# Fitting a minibinder to a groove on oyster MAGI1

A histidine stood at one end of the target's binding groove, hydrogen-bonded to a threonine near the C terminus of a 93-residue minibinder. The target was membrane-associated guanylate kinase, WW and PDZ domain-containing protein 1 (MAGI1) from Crassostrea gigas, possibly just one domain of it. All structures and changes in binding described here came from computation, with nothing measured.

Target sequence: MEFTITLQQLETGFGFRIIGGTEEGSQVSVGHIVPNGSADLDGRLRTGDEITHVDGQNVINSSHHHVVSLMRLAGQRGHVTLGVRRRVLGVVSVNLLRCVTVVKE

Starting binder: QFEFAPDRNAVEIDVPVRDTDEAREIERAFRDLVGGSDYRLRAELEENDDSHKLRLVAVPINPSLAGAGEEPLQKFVKYLTDNGIRFRASTLV

The two are predicted to dock like this:
Amino acid sequence: MEFTITLQQLETGFGFRIIGGTEEGSQVSVGHIVPNGSADLDGRLRTGDEITHVDGQNVINSSHHHVVSLMRLAGQRGHVTLGVRRRVLGVVSVNLLRCVTVVKE
Amino acid sequence: QFEFAPDRNAVEIDVPVRDTDEAREIERAFRDLVGGSDYRLRAELEENDDSHKLRLVAVPINPSLAGAGEEPLQKFVKYLTDNGIRFRASTLV
Repeated sequence: MEFTITLQQLETGFGFRIIGGTEEGSQVSVGHIVPNGSADLDGRLRTGDEITHVDGQNVINSSHHHVVSLMRLAGQRGHVTLGVRRRVLGVVSVNLLRCVTVVKE
Repeated sequence: QFEFAPDRNAVEIDVPVRDTDEAREIERAFRDLVGGSDYRLRAELEENDDSHKLRLVAVPINPSLAGAGEEPLQKFVKYLTDNGIRFRASTLV
């Protein structure tokens, strides 16, 4: 499942943690969501969501430090638009043969 | 005053370690490579039964200049990767 959200920056920032990146061999994703922060009040983000875009820039296979710098720049503008990819468990075992398919919608 | 104003732009690096000796070695590298820079440093060792996790935190001294001087953190991350040390980086935005 993929979707796009726009968060407004509050005095506490956007209110979630960025986790991972190419430095540790993982996709940048959403960690802890700060209670009553922008992300929490918006309500659409969940822990574990993968971030695919920041203000239109593709961050698939990006470093942690690069994504954080994009977020800092977005903070200077007061808002950020995120492309988000959420894994939905609806595995269709094509394998029976060998493919695991994540249901998207 | 905001009661829930966490350390904005703080970078946390969680490192699983085998024992306290390994934790001290990694913390020393953290303080050597990142200390004396634009960051305030913290380190905490969490111990459970057979698992130990070292949590290293770098907080920008001046939040309005966050991101300045990222080279020390990148040097520490390189130390971790050069030594095959697994870690998880996390930054509050």

The binder's last strand, R88 to V93, paired with the target backbone between F14 and G20. Its second helix lay against target H65 and E23, and its first strand passed target R17. Each mutant was made from, and compared with, the working design, the best one found up to that point.

## The last strand and the first

The swap A89->I ranked better and became the working design. In the binder's last strand, alanine had made backbone hydrogen bonds to target G20 and E24 and rested against H64. Isoleucine kept all of these and also packed against G20, so the larger hydrophobic side chain probably filled spare room. Next door, binder S90 gained contact with target I19, while binder R8 reached target E11 and T12.

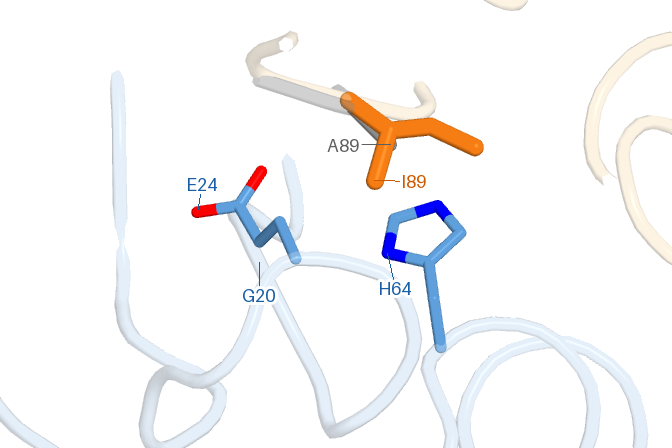
Binder A89->I, with the old side chain in gray, the new one in orange, and target G20, E24 and H64 in blue. Throughout, dashed lines are the polar contacts of just the one model drawn; some don't hold up in repeat predictions, and the text doesn't count them.

Together, A10->V and L73->I ranked better, and both were carried forward. Binder position 10, in the first strand, hydrogen-bonded through its backbone to target R17 with either residue. Position 73, in the second helix, had no lasting target contact before or after. Elsewhere, binder R8 traded target E11 and T12 for a hydrogen bond to Q9, and binder Q74 lost its bond to target H65. These contacts did not explain the gain.

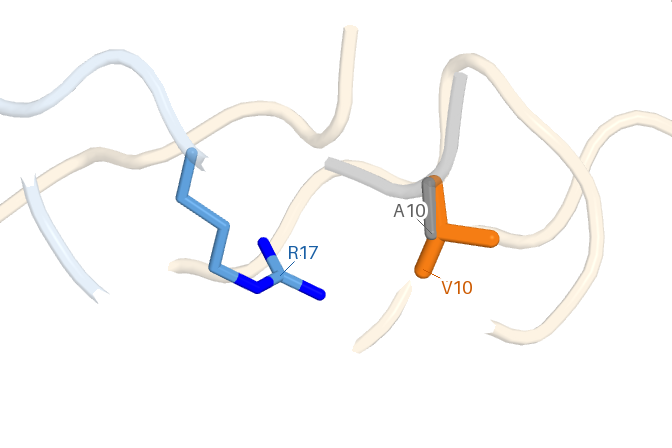
Binder A10->V beside target R17.

With E12->R, the ranking stayed about the same, and the working design was retained. This first-strand glutamate had formed a salt bridge with target R17. Arginine still lay against R17 but brought two positive charges together. That would normally be unfavorable, so the bridge probably contributed little, perhaps because water screened the charges.

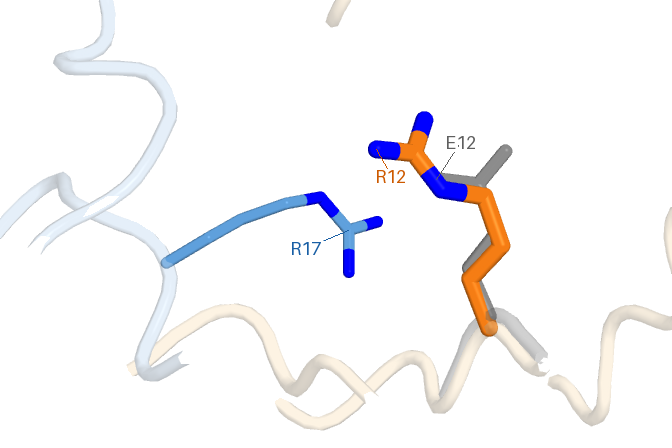
Binder E12->R next to target R17.

A mutant combining R8->T, N9->E and I89->V ranked worse and was dropped. Binder R8 had touched target Q9 and G13, and binder N9 had hydrogen-bonded to target R72, but neither replacement held a steady contact. Valine at binder position 89, a carbon shorter than isoleucine, kept the backbone bonds but stopped packing against target G20. Binder E70 also lost its hydrogen bond to target H65. Any of these losses could have contributed.

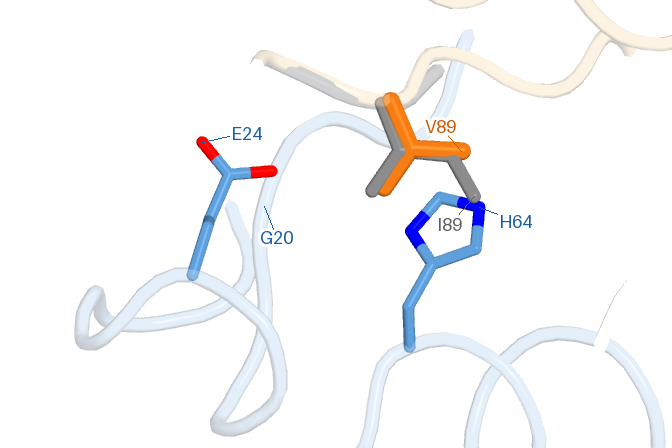
Binder I89->V with target G20, E24 and H64.

## The second helix and its surroundings

The second-helix swaps E70->L and Q74->G ranked about level with the working design and were not kept. Binder E70 had made a hydrogen bond to target H65 and a salt bridge with R72. Leucine replaced these with nonpolar contact along the target helix, at H65, V68, S69 and R72. Glycine removed binder Q74's contact with target H65, and it generally destabilizes helices, so a gain and a loss may have cancelled.

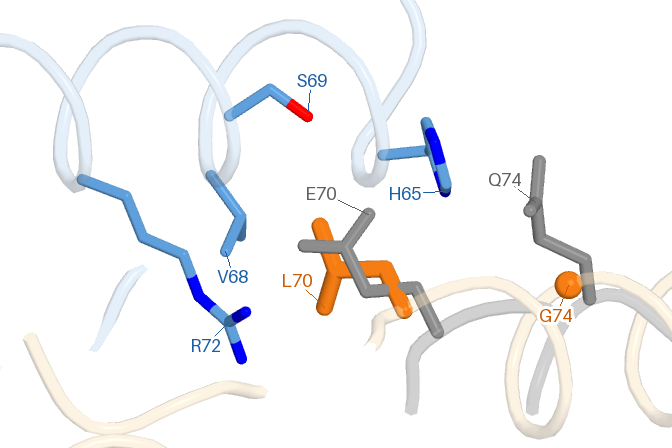
Binder E70->L and Q74->G opposite target H65, V68, S69 and R72.

The combination of E70->D, F87->V and I89->M ranked far worse and was discarded. The shorter aspartate still bonded to target H65 but lost the salt bridge to R72. Binder F87, just before the last strand, had leaned on target E23 and E24, whereas valine only grazed E24, V100 and V102. Methionine kept the backbone bonds but packed against target E23 in place of G20. The whole binder shifted, possibly because it had lost several supports at once.

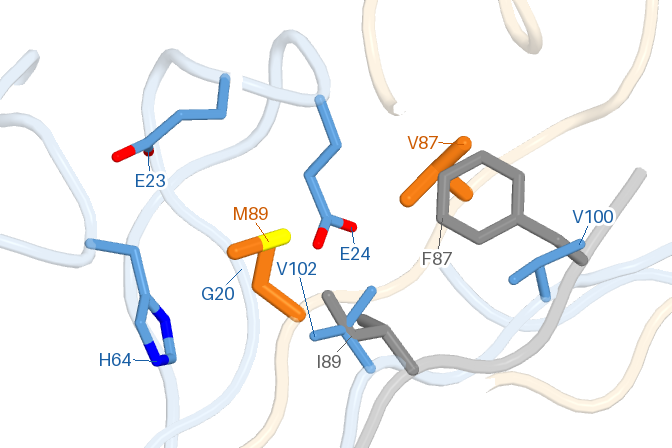
Binder I89->M and F87->V near target G20, E23, E24, H64, V100 and V102, with the old binder overlaid on the new pose.

The mutant carrying A68->P, E70->L and T81->V ranked better and became the working design. In the loop before the second helix, proline gained a backbone hydrogen bond to target R72 that alanine had lacked. Leucine again gave up glutamate's polar bonds and lay across target H65, V68 and R72. Binder position 81 only brushed target E23 either way. A stiffer loop and hydrophobic cover for target V68 were plausible reasons, though no swap could be credited alone.

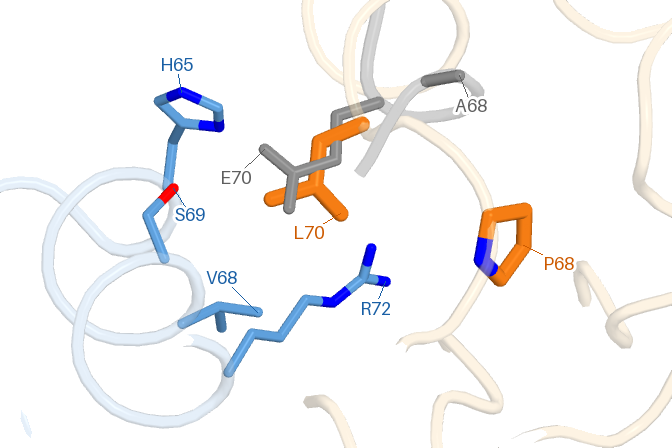
Binder E70->L and A68->P with target H65, V68, S69 and R72.

## The edges of the groove and the outer loops

Swapping L54->I, V77->T and L92->P left the rank essentially unchanged, and none was adopted. Binder position 54, in the third strand, made no steady target contact. In the second helix, threonine exchanged valine's contact with target E23 for a hydrogen bond to H65. Binder L92 had spanned target F16, R17 and V34, while proline touched only R17. Binder R8 and L70 lost contacts as I73 and V81 gained them, which may have evened things out.

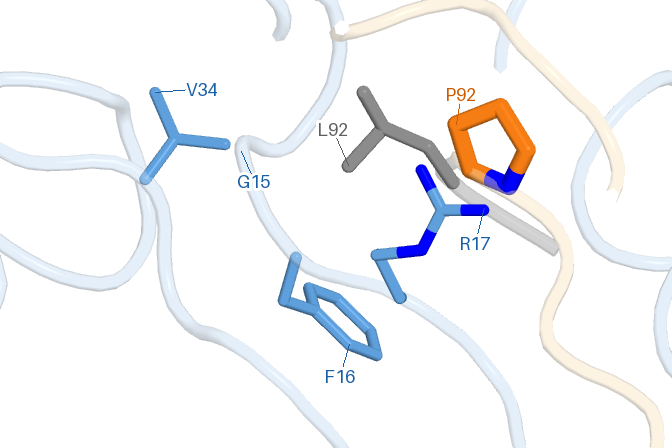
Binder L92->P beside target G15, F16, R17 and V34.

For A66->Q with S90->T, the rank was again about the same, so the working design stood. Glutamine reached from a binder loop to hydrogen-bond with target Q76, where alanine had only skimmed R72. In the last strand, threonine stayed against target I19 but lost serine's hydrogen bonds to R17, and binder V10 lost its bond there too. Either the new bond compensated or those to R17 mattered little.

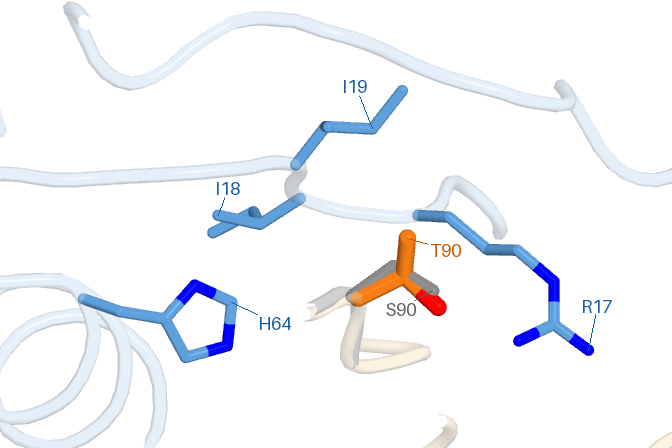
Binder S90->T among target R17, I18, I19 and H64.

The pair F2->L and R40->E ranked neither better nor worse to any clear degree and was set aside. Binder position 2 lay in the N-terminal loop and position 40 in the second strand. Neither engaged the target steadily before or after, which probably explained why even a charge reversal was tolerated.

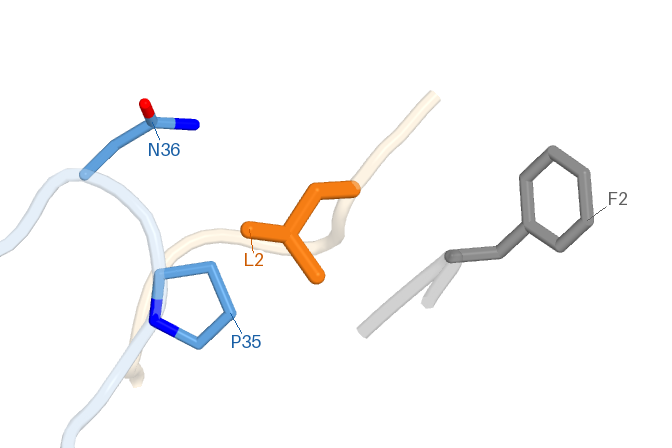
Binder F2->L with target P35 and N36.

When G67->N was combined with L92->P, the mutant ranked worse and was rejected. The loop glycine had hardly met target R72, whereas asparagine lay against it and formed a hydrogen bond. Proline again gave up target F16 and V34, while binder R8 lost target Q9 and G13, and binder R88 lost target I19. Those losses may have counted, or the loop may have needed a backbone shape that glycine adopts more easily.

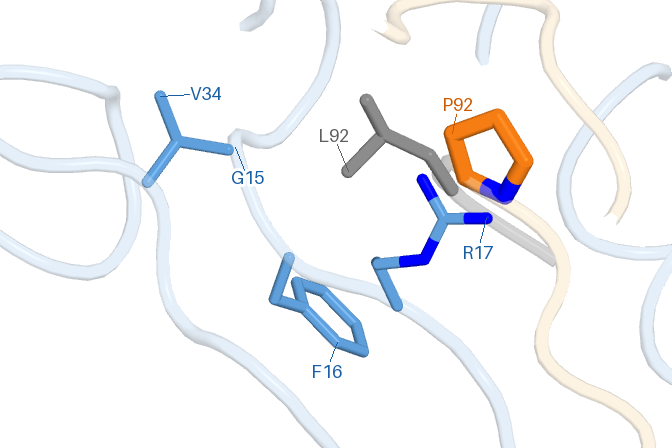
Binder L92->P near target G15, F16, R17 and V34.

On its own, F2->L ranked on a par with the working design and was not retained. Neither phenylalanine nor leucine had a lasting target contact, consistent with a position outside the interface.

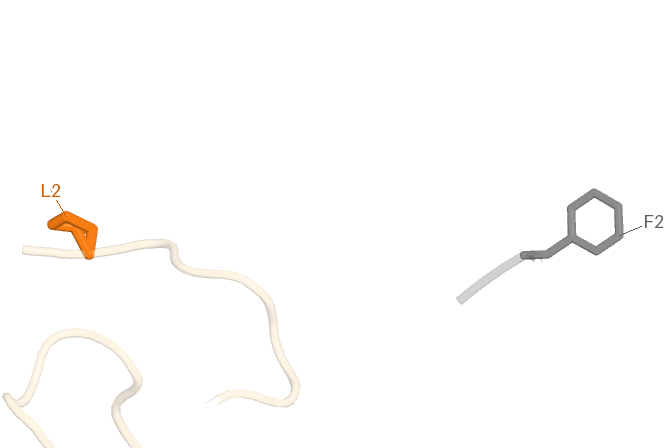
Binder F2->L, with the old binder overlaid on the new pose and no target residue near enough to draw.

The single swap V77->T made no clear difference to the rank and was left out. Threonine resembles valine in shape but carries a hydroxyl, and it again hydrogen-bonded to target H65 instead of resting on E23. Binder V81 took up contact with target E23, so the exchange seemed roughly even.

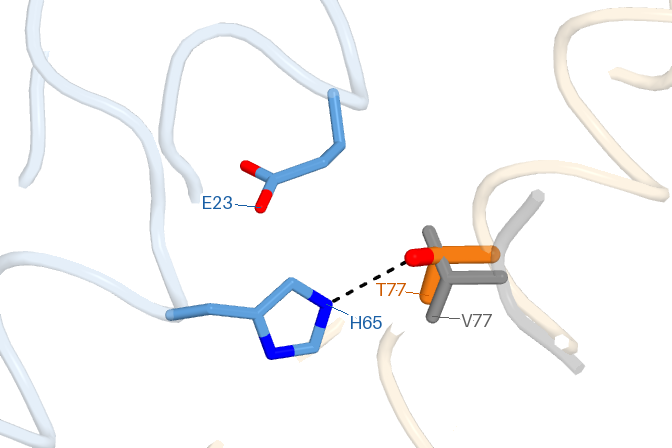
Binder V77->T with target E23 and H65.

Combining V11->I, E12->R and V77->T also gave about the same rank, with nothing carried forward. Binder position 11 lost its faint contact with target R17. Binder E12, by now touching R17 without a salt bridge, gave way to a nearby like charge, and binder T77 repeated its bond to target H65. Binder F4 and I73 gained contacts with target T12 and H65, respectively. The charge beside R17 again appeared unimportant.

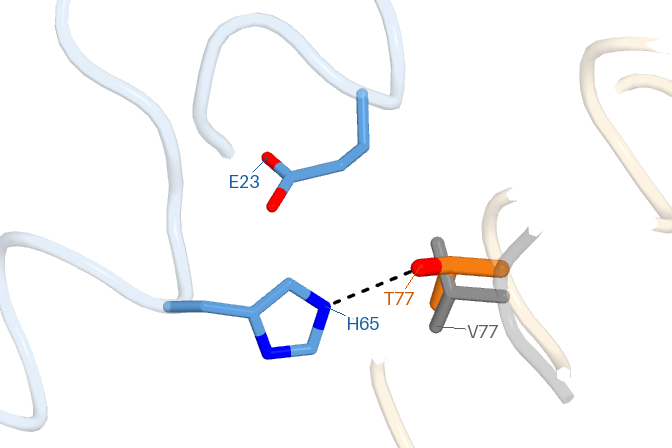
Binder V77->T near target E23 and H65.

## The C terminus and its flanks

Alone, L92->P ranked about even with the working design, which kept its leucine. Contacts with target F16 and V34 disappeared as before, along with the same contacts of binder R8 and R88. Binder V81 settled against target E23, and binder T91 against target H64. Since proline was tolerated here, the earlier drop pointed to G67->N, either by itself or in that combination.

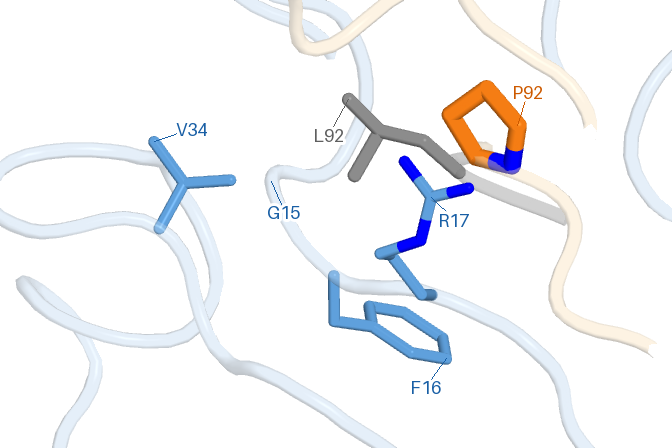
Binder L92->P with target G15, F16, R17 and V34.

With I89->T, T91->V and V93->E, the mutant ranked far worse and was abandoned. It could not be placed reliably on the target, so its new contacts were unknown. Previously, binder I89 had packed against target G20 and H64, binder T91 had hydrogen-bonded to H64, and binder V93 had nestled among target F16, I18 and M71. The swaps shrank the first side chain, removed the second's hydroxyl and offered a charge to a hydrophobic pocket. Each was a plausible cause, but none was tested separately.

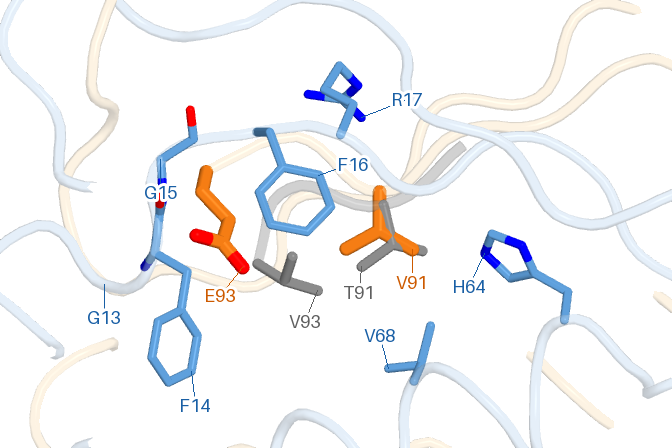
Binder V93->E and T91->V, with the mutant overlaid on the earlier design's pose, beside target G13, F14, G15, F16, R17, H64 and V68.

The loop swaps R8->L, L65->Q and A66->Y scarcely moved the ranking and were not adopted. Leucine kept arginine's contact with target G13 but lost the hydrogen bond to Q9. Binder position 65 made only glancing contacts with either residue. Tyrosine, unlike alanine, lay against target Q76 and made a backbone hydrogen bond to R72. These peripheral contacts seemed interchangeable or of little weight.

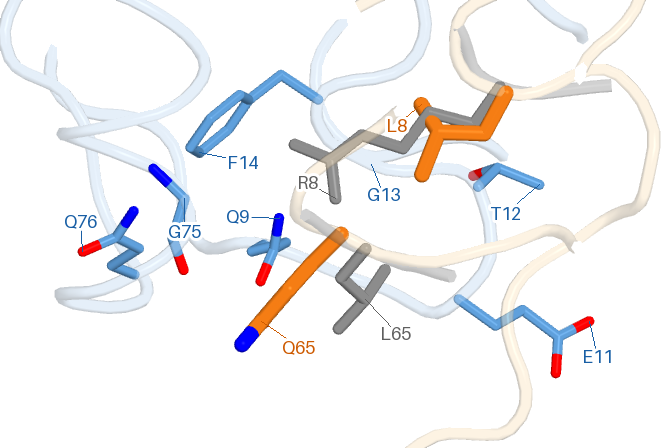
Binder R8->L and L65->Q with target Q9, E11, T12, G13, F14, G75 and Q76.

A mutant with E12->D and R88->L ranked much like the working design and did not replace it. Aspartate formed a salt bridge with target R17, which glutamate had merely touched. At the start of the last strand, leucine kept contact with target I19 but lost arginine's salt bridge to E24. One bridge may have offset the other, or both may have added little.

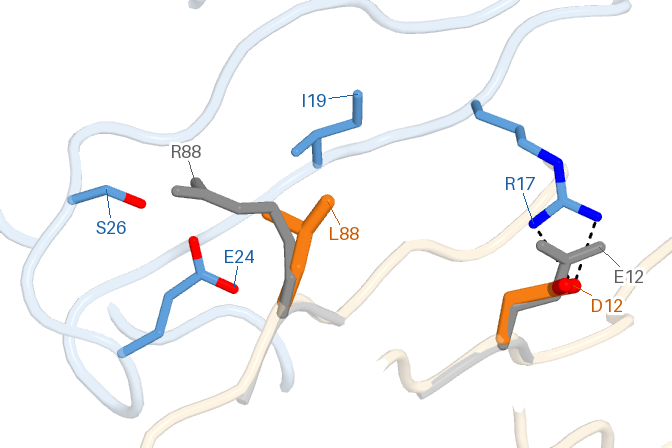
Binder R88->L and E12->D with target R17, I19, E24 and S26.

## The whole interface

The best design overall carried A10->V, A68->P, E70->L, L73->I, T81->V and A89->I. It ranked far better than the starting binder, and its interface was predicted with confidence.

Final binder: QFEFAPDRNVVEIDVPVRDTDEAREIERAFRDLVGGSDYRLRAELEENDDSHKLRLVAVPINPSLAGPGLEPIQKFVKYLVDNGIRFRISTLV

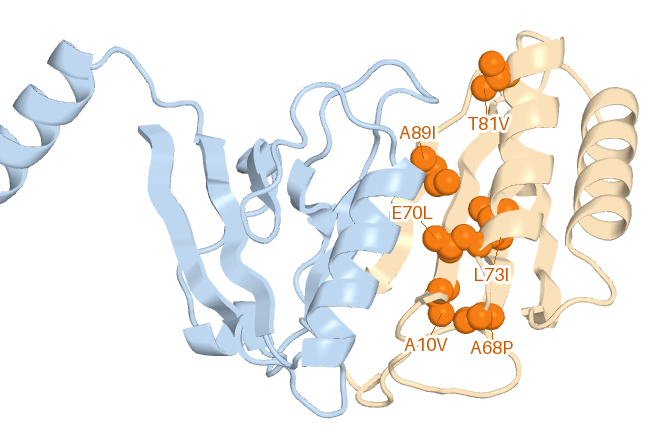
The final complex, with the target in pale blue, the binder in pale orange and the side chains that differ from the start as orange spheres.

The predictions favored a C-terminal strand paired with the target backbone, with alternating side chains anchoring it. These were isoleucine at binder position 89 against target G20 and H64, threonine at 91 offering a hydroxyl to H64, and a hydrophobic valine at 93 among target F16, I18 and M71. Only the isoleucine's benefit was isolated. Evidence from combined swaps also favored an aromatic F87 against target E23 and E24, and a binder loop with G67 and P68 leading to a nonpolar L70 over target V68.

The predictions were largely indifferent to the charge at binder position 12 and to the swaps tried at 2, 77 and 92, and an extra hydrogen bond did not reliably improve the rank. They argued against combinations that trimmed the packing at binder positions 87 and 89, replaced glycine 67, or removed the hydroxyl at 91 while putting a charged side chain at 93.